User: How does a small helical protein grip a surface where acidic side chains, which like to stay in water, lie beside exposed hydrophobic ones? My target is a bacterial protein containing a HicB-like antitoxin domain, and my binder is a 93-residue minibinder.

Target: MGWVDLKYPYKIETLSEEEGGGFLITYPDLPGCISDGDTIEEAIAMGEDARRAWIETRLEQGLEVPMPFSGANYSR

Starting binder: SEEREREKLRLLKRLFDVLIELLERGDNPKAYKRQAFVAKRIIKRPEENPDDIDAAIEQLIRAYRRFARTDPGPSPELVDEMDEIIDKLERLR

A model of the two together, with the target as the first chain:
């Protein structure tokens, strides 16, 4: 069992017409992990895929993967 | 390594620019606004925090591949350029 299996909190935001509409998903603990969808369900599905890719990339770098609820999405 | 990281950032910005051009020339202009907004959010992070460069690269490549599956468009030249940039980025990992 590794970081890819952990539950990370996410935020769903509606996007304005100027932003192209739909829904944005972001992960407070994973800087730059972002996705979107036409529905909330699609945004969550696409976001979970992005999260897995984000974590796999961090592991390939040899860098630490932030733990859930760490608030790592802040600048150092 | 500073030189390597600088090259990654340069290629990331090239990838972003080509993706935006591909979106503008695509057959689905409504998708352009959201995909451009998402792409802009992805690249903002590495400019503020270099430790996030590789994650941004992965997320932008993922955004491109998602777009290419839904709107391959009539711009094979831009797709070839995207794939070349992606190959270079993958070699720098």
């Amino acid at each position: 069992m590794g970081w890819v299996d952990l539950k990370y909190p996410y935020k769903i935001e509606t996007l304005s017409e100027e932003e192209g509409g739909g829904f944005l998903i972001t992960y407070p603990d994973l800087p730059g992990c972002i996705s979107d969808g036409d529905t909330i369900e699609e945004a969550i599905a696409m976001g979970e895929d992005a999260r897995r890719a984000w974590i796999e990339t961090r592991l390939e770098q040899g860098l630490e993967v932030p733990m859930p609820f760490s608030g790592a999405n802040y600048s150092r | 390594s500073e030189e390597r990281e600088r090259e990654k950032l340069r290629l990331l910005k090239r990838l972003f620019d080509v993706l935006i051009e591909l979106l503008e020339r695509g057959d689905n202009p409504k998708a352009y606004k959201r995909q451009a907004f998402v792409a802009k959010r992805i690249i903002k992070r590495p400019e503020e925090n270099p430790d996030d460069i590789d994650a941004a690269i992965e997320q932008l490549i993922r955004a491109y591949r998602r777009f290419a599956r839904t709107d391959p468009g009539p711009s094979p030249e831009l797709v070839d350029e995207m794939d070349e940039i992606i190959d270079k980025l993958e070699r720098l990992r």

Reply: It has to replace the water around any charges it buries while fitting the nonpolar surface. Here, binder helix 2 lies against the target strand carrying I34 and D36, and helix 3 follows the target helix carrying D49 and W54. All structures and binding effects we discuss are computed predictions, not laboratory measurements.

User: The starting binder is the first baseline. Its K33 touches target G20, E58 touches target A53 and T57, and Q59 meets target W54 and the A50 backbone. Determine whether binding rises after K33->R/E58->H/Q59->Y.

Reply: No, predicted binding falls sharply. The binder cannot be placed reliably, so contacts offer no explanation.

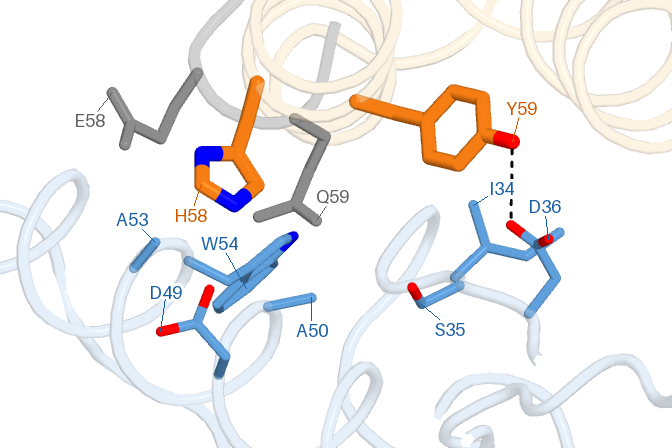
Q59->Y and E58->H near target A50, A53 and W54, with old side chains gray, new ones orange and target residues blue. Dashes in these pictures mark polar contacts in a single prediction; a bond that most other predictions lack is treated as absent in the text.

User: In helix 2, R34 forms salt bridges with target D36 and D38, and Q35 hydrogen-bonds to that same D36. Relative to the baseline, would R34->Y/Q35->R be expected to raise or lower binding?

Reply: Lower it greatly, most likely. No dependable arrangement emerges. Tyrosine cannot replace arginine's charge, a plausible cause, though the substitutions are not separated.

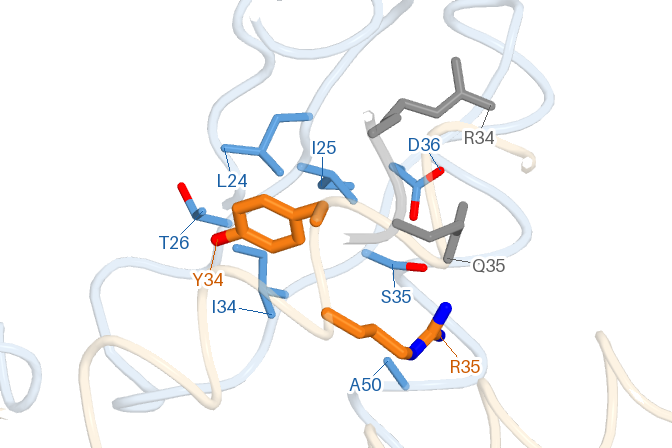
R34->Y/Q35->R overlaid on the earlier pose, near target I34, S35 and D36.

User: Can I order R34->Y/Q59->M, changing the partners of target D36 and A50, without worrying about losing binding?

Reply: No, predicted binding drops steeply, and placement is again uncertain. The shared substitution, R34->Y, is the natural suspect.

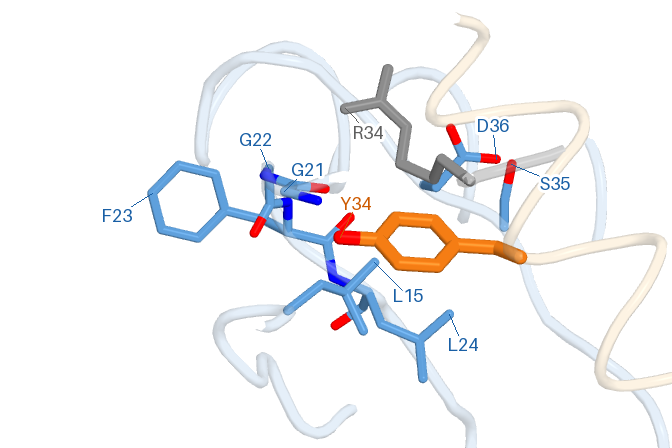
R34->Y overlaid on the earlier pose, near target L15, G21 and D36.

User: K30 in helix 2 has no stable partner, and D54 in helix 3 rests against target Q61. Is K30->A/D54->P likely to hurt the interaction?

Reply: No, it is predicted to help, and this becomes the baseline. Binder A30 has no stable partner either, P54 still meets target Q61, and some hydrogen bonds elsewhere disappear, so contacts don't explain the gain. Proline may suit the beginning of helix 3.

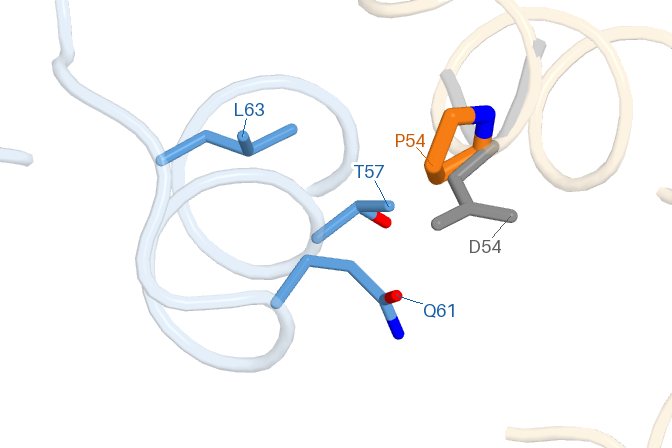
D54->P beside target T57, Q61 and L63.

User: In helix 3, A55 touches target W54, while R66 bonds to target S35 and D36 and lies against M46. Determine whether binding rises after A55->L/R66->G.

Reply: No, modelled binding falls. Binder L55 still touches target W54, but G66 loses the arginine's contacts. The missing salt bridge probably matters, and glycine may also loosen the helix.

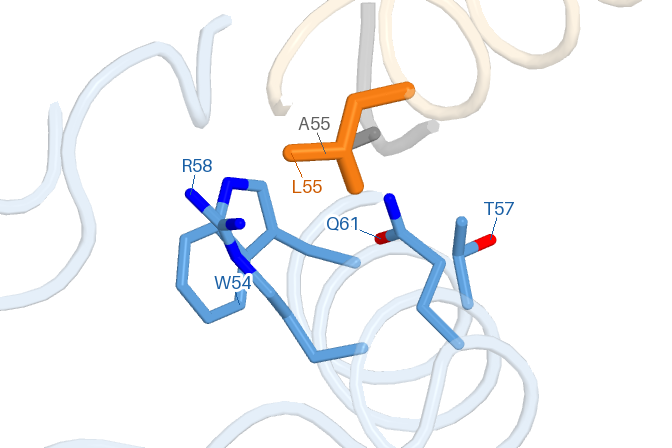
A55->L beside target W54, T57 and R58.

User: Binder R34 pairs with target D36 and D38, and P54 meets target Q61. Would R34->N/P54->H raise or lower binding?

Reply: The prediction is much lower, with no trustworthy placement. Asparagine is short and neutral, so it probably cannot serve those acids, although histidine may contribute to the loss.

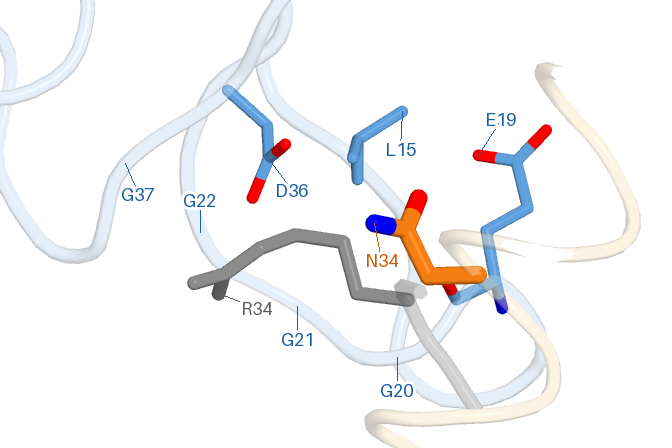
R34->N overlaid on the earlier pose, near target L15, G21 and D36.

User: Binder K33 touches target G20, R45 touches target P31 and G32, and Q59 hydrogen-bonds to the target's A50 backbone. Can I order K33->R/R45->A/Q59->L without losing binding?

Reply: Yes, predicted binding improves, and all three enter the baseline. Binder R33 hydrogen-bonds to the target's E17 backbone, A45 touches target P31, and L59 sits against target A50. Leucine may suit that nonpolar spot better than glutamine, but this round cannot assign credit.

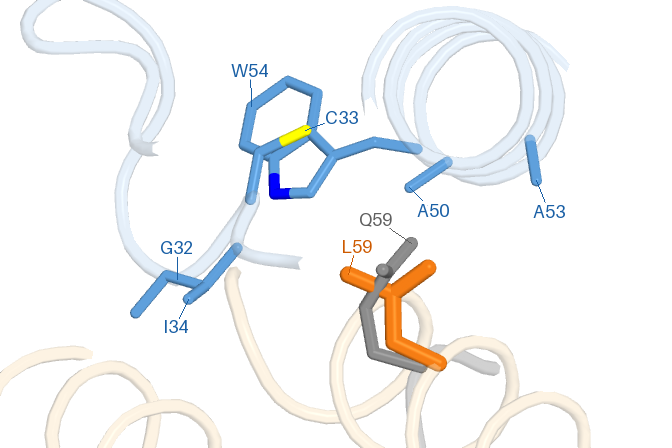
Q59->L among target C33, A50 and W54.

User: Binder F37 touches target L15, E19 and L24, D52 forms a salt bridge with target R58, and loop residue G73 has no stable partner. Is F37->V/D52->L/G73->N likely to hurt?

Reply: No, it is expected to help, and the baseline takes all three. Binder V37 keeps only target E19, L52 reaches target W54, and N73 stays free. Covering tryptophan with leucine may outweigh the lost salt bridge. The smaller valine might also let helix 2 settle, since binder V38 gains contact with target I34 and S35.

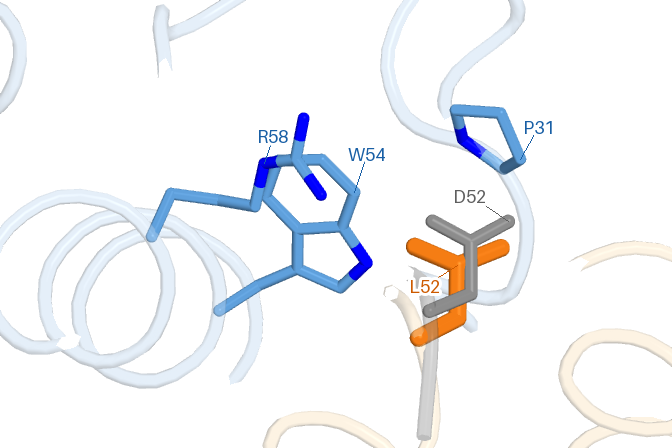
D52->L near target P31, W54 and R58.

User: Binder R34 still bridges target D36 and D38, with P54 against target Q61. Determine whether binding rises after R34->Q/P54->N.

Reply: No, computed binding falls a long way. Binder N54 retains target Q61, and Q34 keeps hydrogen bonds to the target's E19 and G21 backbone but loses the salt bridges. That points to a need for positive charge at position 34.

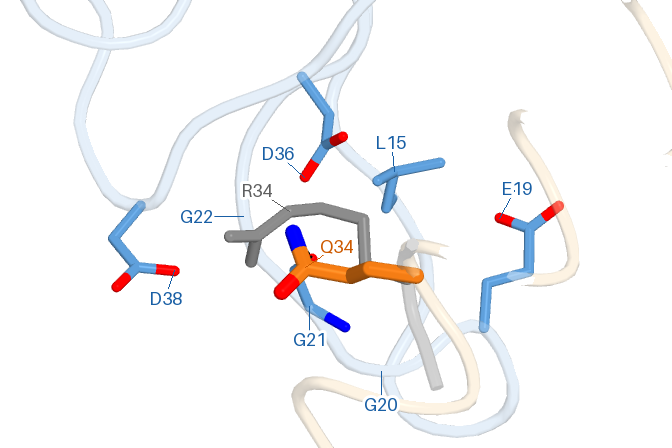
R34->Q near target G21, D36 and D38.

User: In helix 3, R62 pairs with target D49 and touches A53, while binder loop residue D71 is unengaged. Would R62->K/D71->T raise or lower binding?

Reply: Neither; predicted binding is about unchanged, so the baseline stays. Binder K62 makes the same contacts and T71 remains free. Either cation seems adequate for target D49.

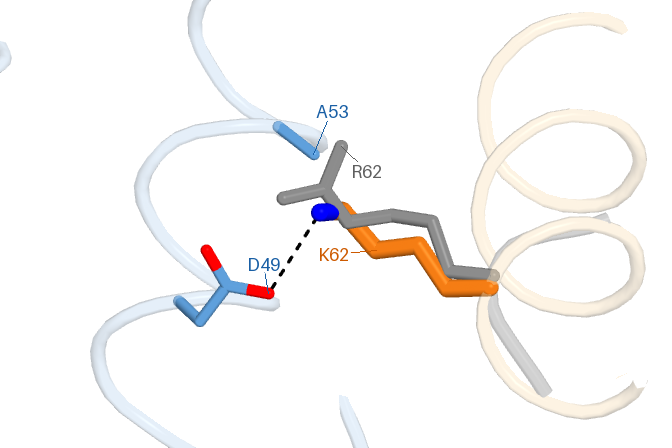
R62->K beside target D49 and A53.

User: Binder loop residue N49 also lacks a stable partner. Can I order N49->D/R62->K without losing binding?

Reply: Yes, binding is expected to hold steady, and the baseline is kept. The binder's new D49 stays free, while K62 again pairs with the target's D49, supporting the same reading.

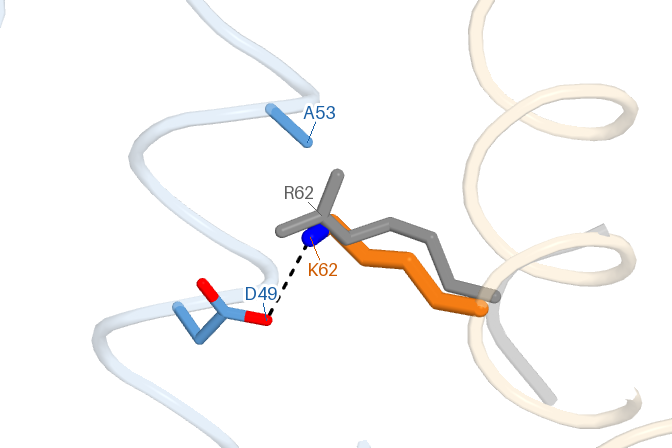
R62->K with target D49 and A53.

User: Binder A45 grazes target P31 and G32, L59 contacts target A50, and N73 is free. Is reverting them with A45->R/L59->Q/N73->G likely to hurt?

Reply: Yes, the predicted loss is large. Binder R45 only brushes target R76, G73 is free, and Q59 touches target C33 and W54 and regains its bond to the A50 backbone. That bond may not repay the cost of burying a polar amide, and the bulky arginine may fit poorly.

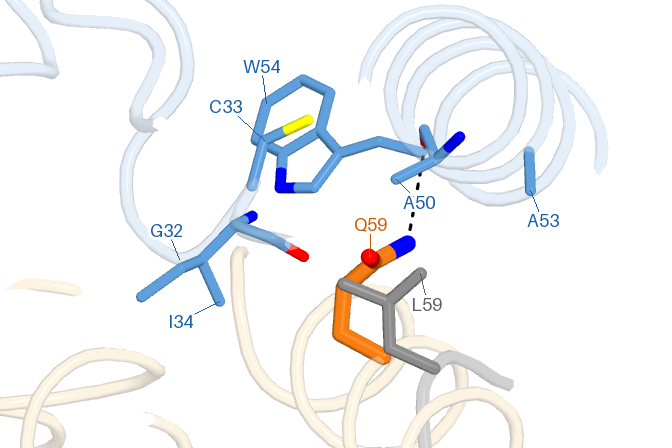
L59->Q among target C33, A50 and W54.

User: Besides its salt bridges, binder R34 hydrogen-bonds to the target's G21 backbone. Binder V38 covers target I34 through D36, and E58 touches target T57. Determine whether binding rises after R34->K/V38->L/E58->A.

Reply: No, it falls in the prediction. Binder K34 keeps the salt bridges but loses target G21, G22 and G37, L38 loses target D36, and A58 hardly reaches target T57. Arginine's broad, hydrogen-bonding tip may matter beyond its charge, though the other substitutions cloud this.

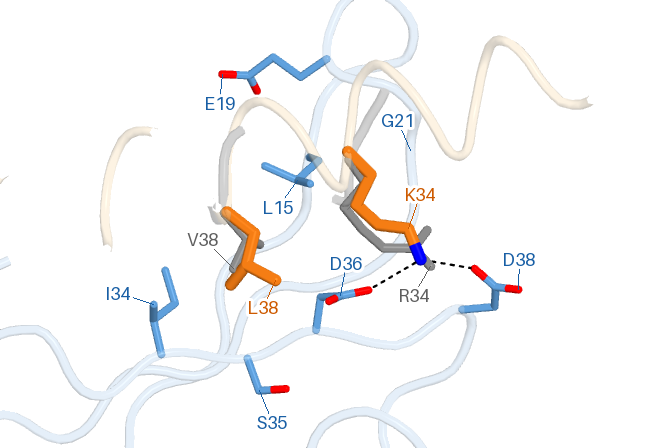
R34->K and V38->L near target G21, I34, D36 and D38.

User: In helix 3, D51 touches target L63 and makes a backbone hydrogen bond to target Q61, while A55 meets target W54. Would D51->L/A55->L raise or lower binding?

Reply: Lower it, the prediction suggests. Binder L51 keeps the hydrogen bond but loses target L63. Binder L55 touches target W54 and T57, while L52 comes away from that tryptophan. Both rounds with A55->L fare worse, hinting that a small residue fits better.

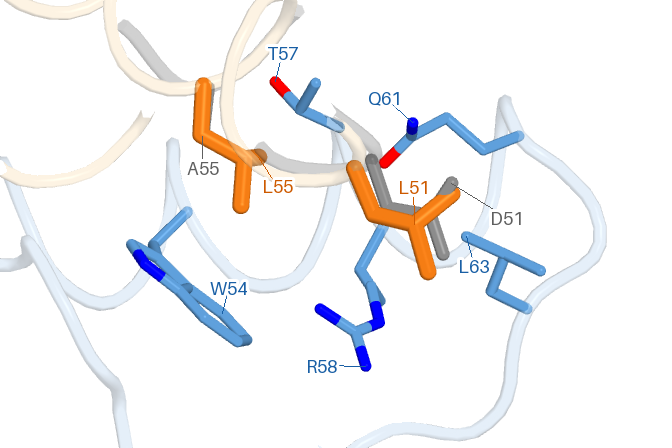
A55->L and D51->L near target W54, T57, Q61 and L63.

User: Binder D51 meets target Q61 and L63, E58 meets target T57, and R66 engages target D36, E42 and M46. Can I order D51->E/E58->L/R66->K without losing binding?

Reply: No, binding is expected to drop. Binder E51 adds a salt bridge to target R58 and L58 adds target A53, but K66 keeps only the salt bridge to target D36. Lysine probably cannot sustain arginine's wider network.

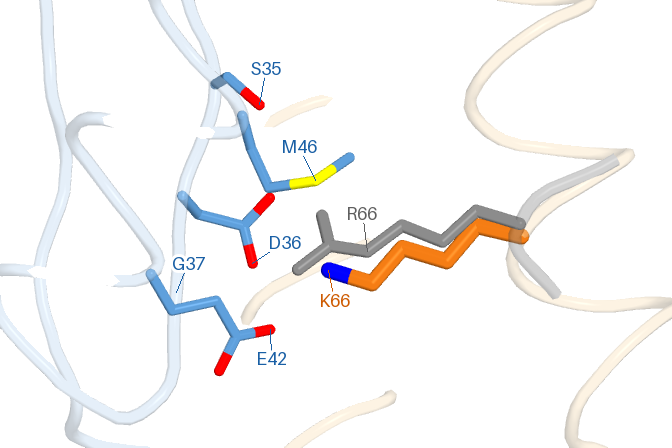
R66->K near target D36, E42 and M46.

User: Binder A30 skims target E19 and G20, P54 touches target Q61, and L59 touches target A50. Is A30->K/P54->D/L59->Q likely to hurt?

Reply: Yes, modelled binding weakens. Binder K30 has no stable partner, while D54 and Q59 gain hydrogen bonds to target Q61 and the A50 backbone, respectively. This again fits a preference for leucine at 59, though losing proline could also matter.

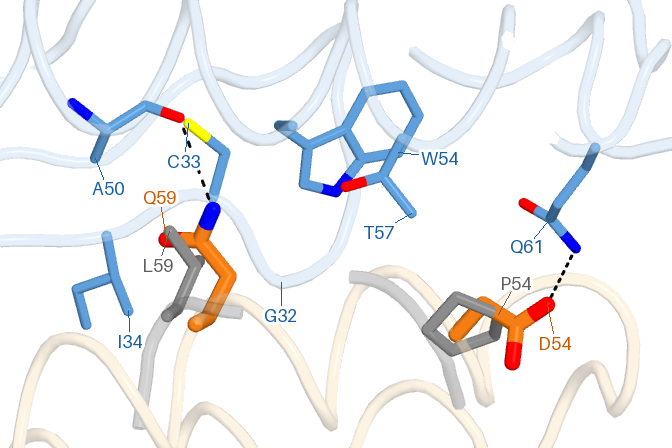
L59->Q and P54->D near target A50, W54 and Q61.

User: In helix 2, A31 and Q35 lightly brush target D38 and D36, respectively, and R41 leans on target I34. Determine whether binding rises after A31->R/Q35->K/R41->T.

Reply: No, predicted binding stays about flat, and the baseline stands. Binder R31 and K35 form salt bridges with those acids, and T41 retains target I34. Binder R34 loses some contacts, so the added cations may merely compete for its partners.

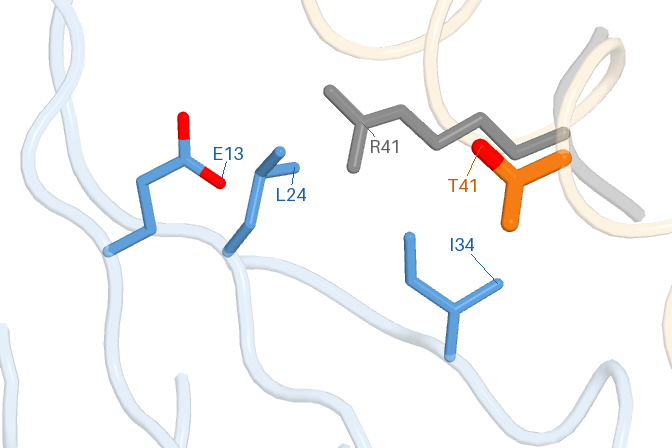
R41->T near target E13, L24 and I34.

User: Binder V38 lies over target I34 through D36, and R66 bridges target D36 and E42. Would V38->L/R66->Q raise or lower binding?

Reply: It is predicted to lower it. Binder L38 again loses target D36, and Q66 merely grazes target M46. Lost charge pairing is a likely cause, possibly compounded by leucine's different shape.

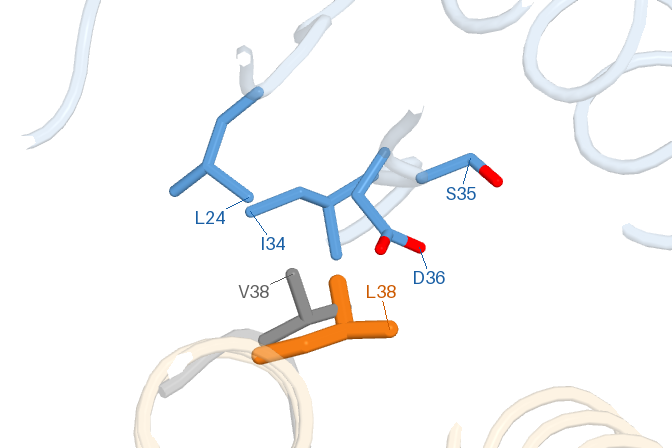
V38->L beside target I34, S35 and D36.

User: Binder R34 holds target D36 and D38, while D51 and P54 both meet target Q61. Can I order R34->Y/D51->Q/P54->T without losing binding?

Reply: No, computed binding drops severely, and the binder's position is unresolved. This matches the other tyrosine variants, again implicating the loss of R34.

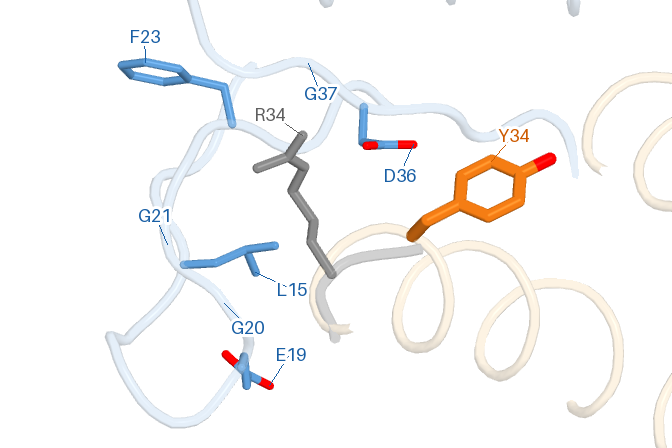
R34->Y overlaid on the earlier pose, near target L15, E19 and D36.

User: Which design comes out best overall?

Reply: The baseline carrying K30->A/K33->R/F37->V/R45->A/D52->L/D54->P/Q59->L/G73->N. It is predicted to bind far better than the start, with a confidently modelled interface.

Final binder: SEEREREKLRLLKRLFDVLIELLERGDNPAAYRRQAVVAKRIIKAPEENPDLIPAAIELLIRAYRRFARTDPNPSPELVDEMDEIIDKLERLR

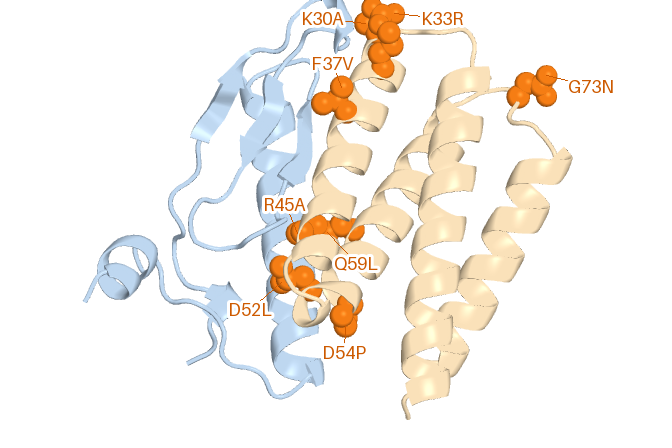
The whole final complex, with the target pale blue, the binder pale orange and side chains that differ from the start as orange spheres.

User: What does this target want from a binder?

Reply: The predictions favor arginine at binder position 34, reaching target D36, D38 and the nearby glycine loop, and at 66, spanning target D36 and E42. Position 62 accepts arginine or lysine opposite target D49.

Around these charges, they favor nonpolar binder residues: L52 and a small A55 against target W54, L59 against target A50, P54 by target Q61, and V38 on the target strand, with I42 alongside. These preferences are inferred from grouped substitutions.

They argue against replacing binder R34, especially with a neutral residue, replacing R66, putting leucine at 38 or 55, or returning glutamine to 59. Extra cations near target D36 and D38 bring no evident predicted gain.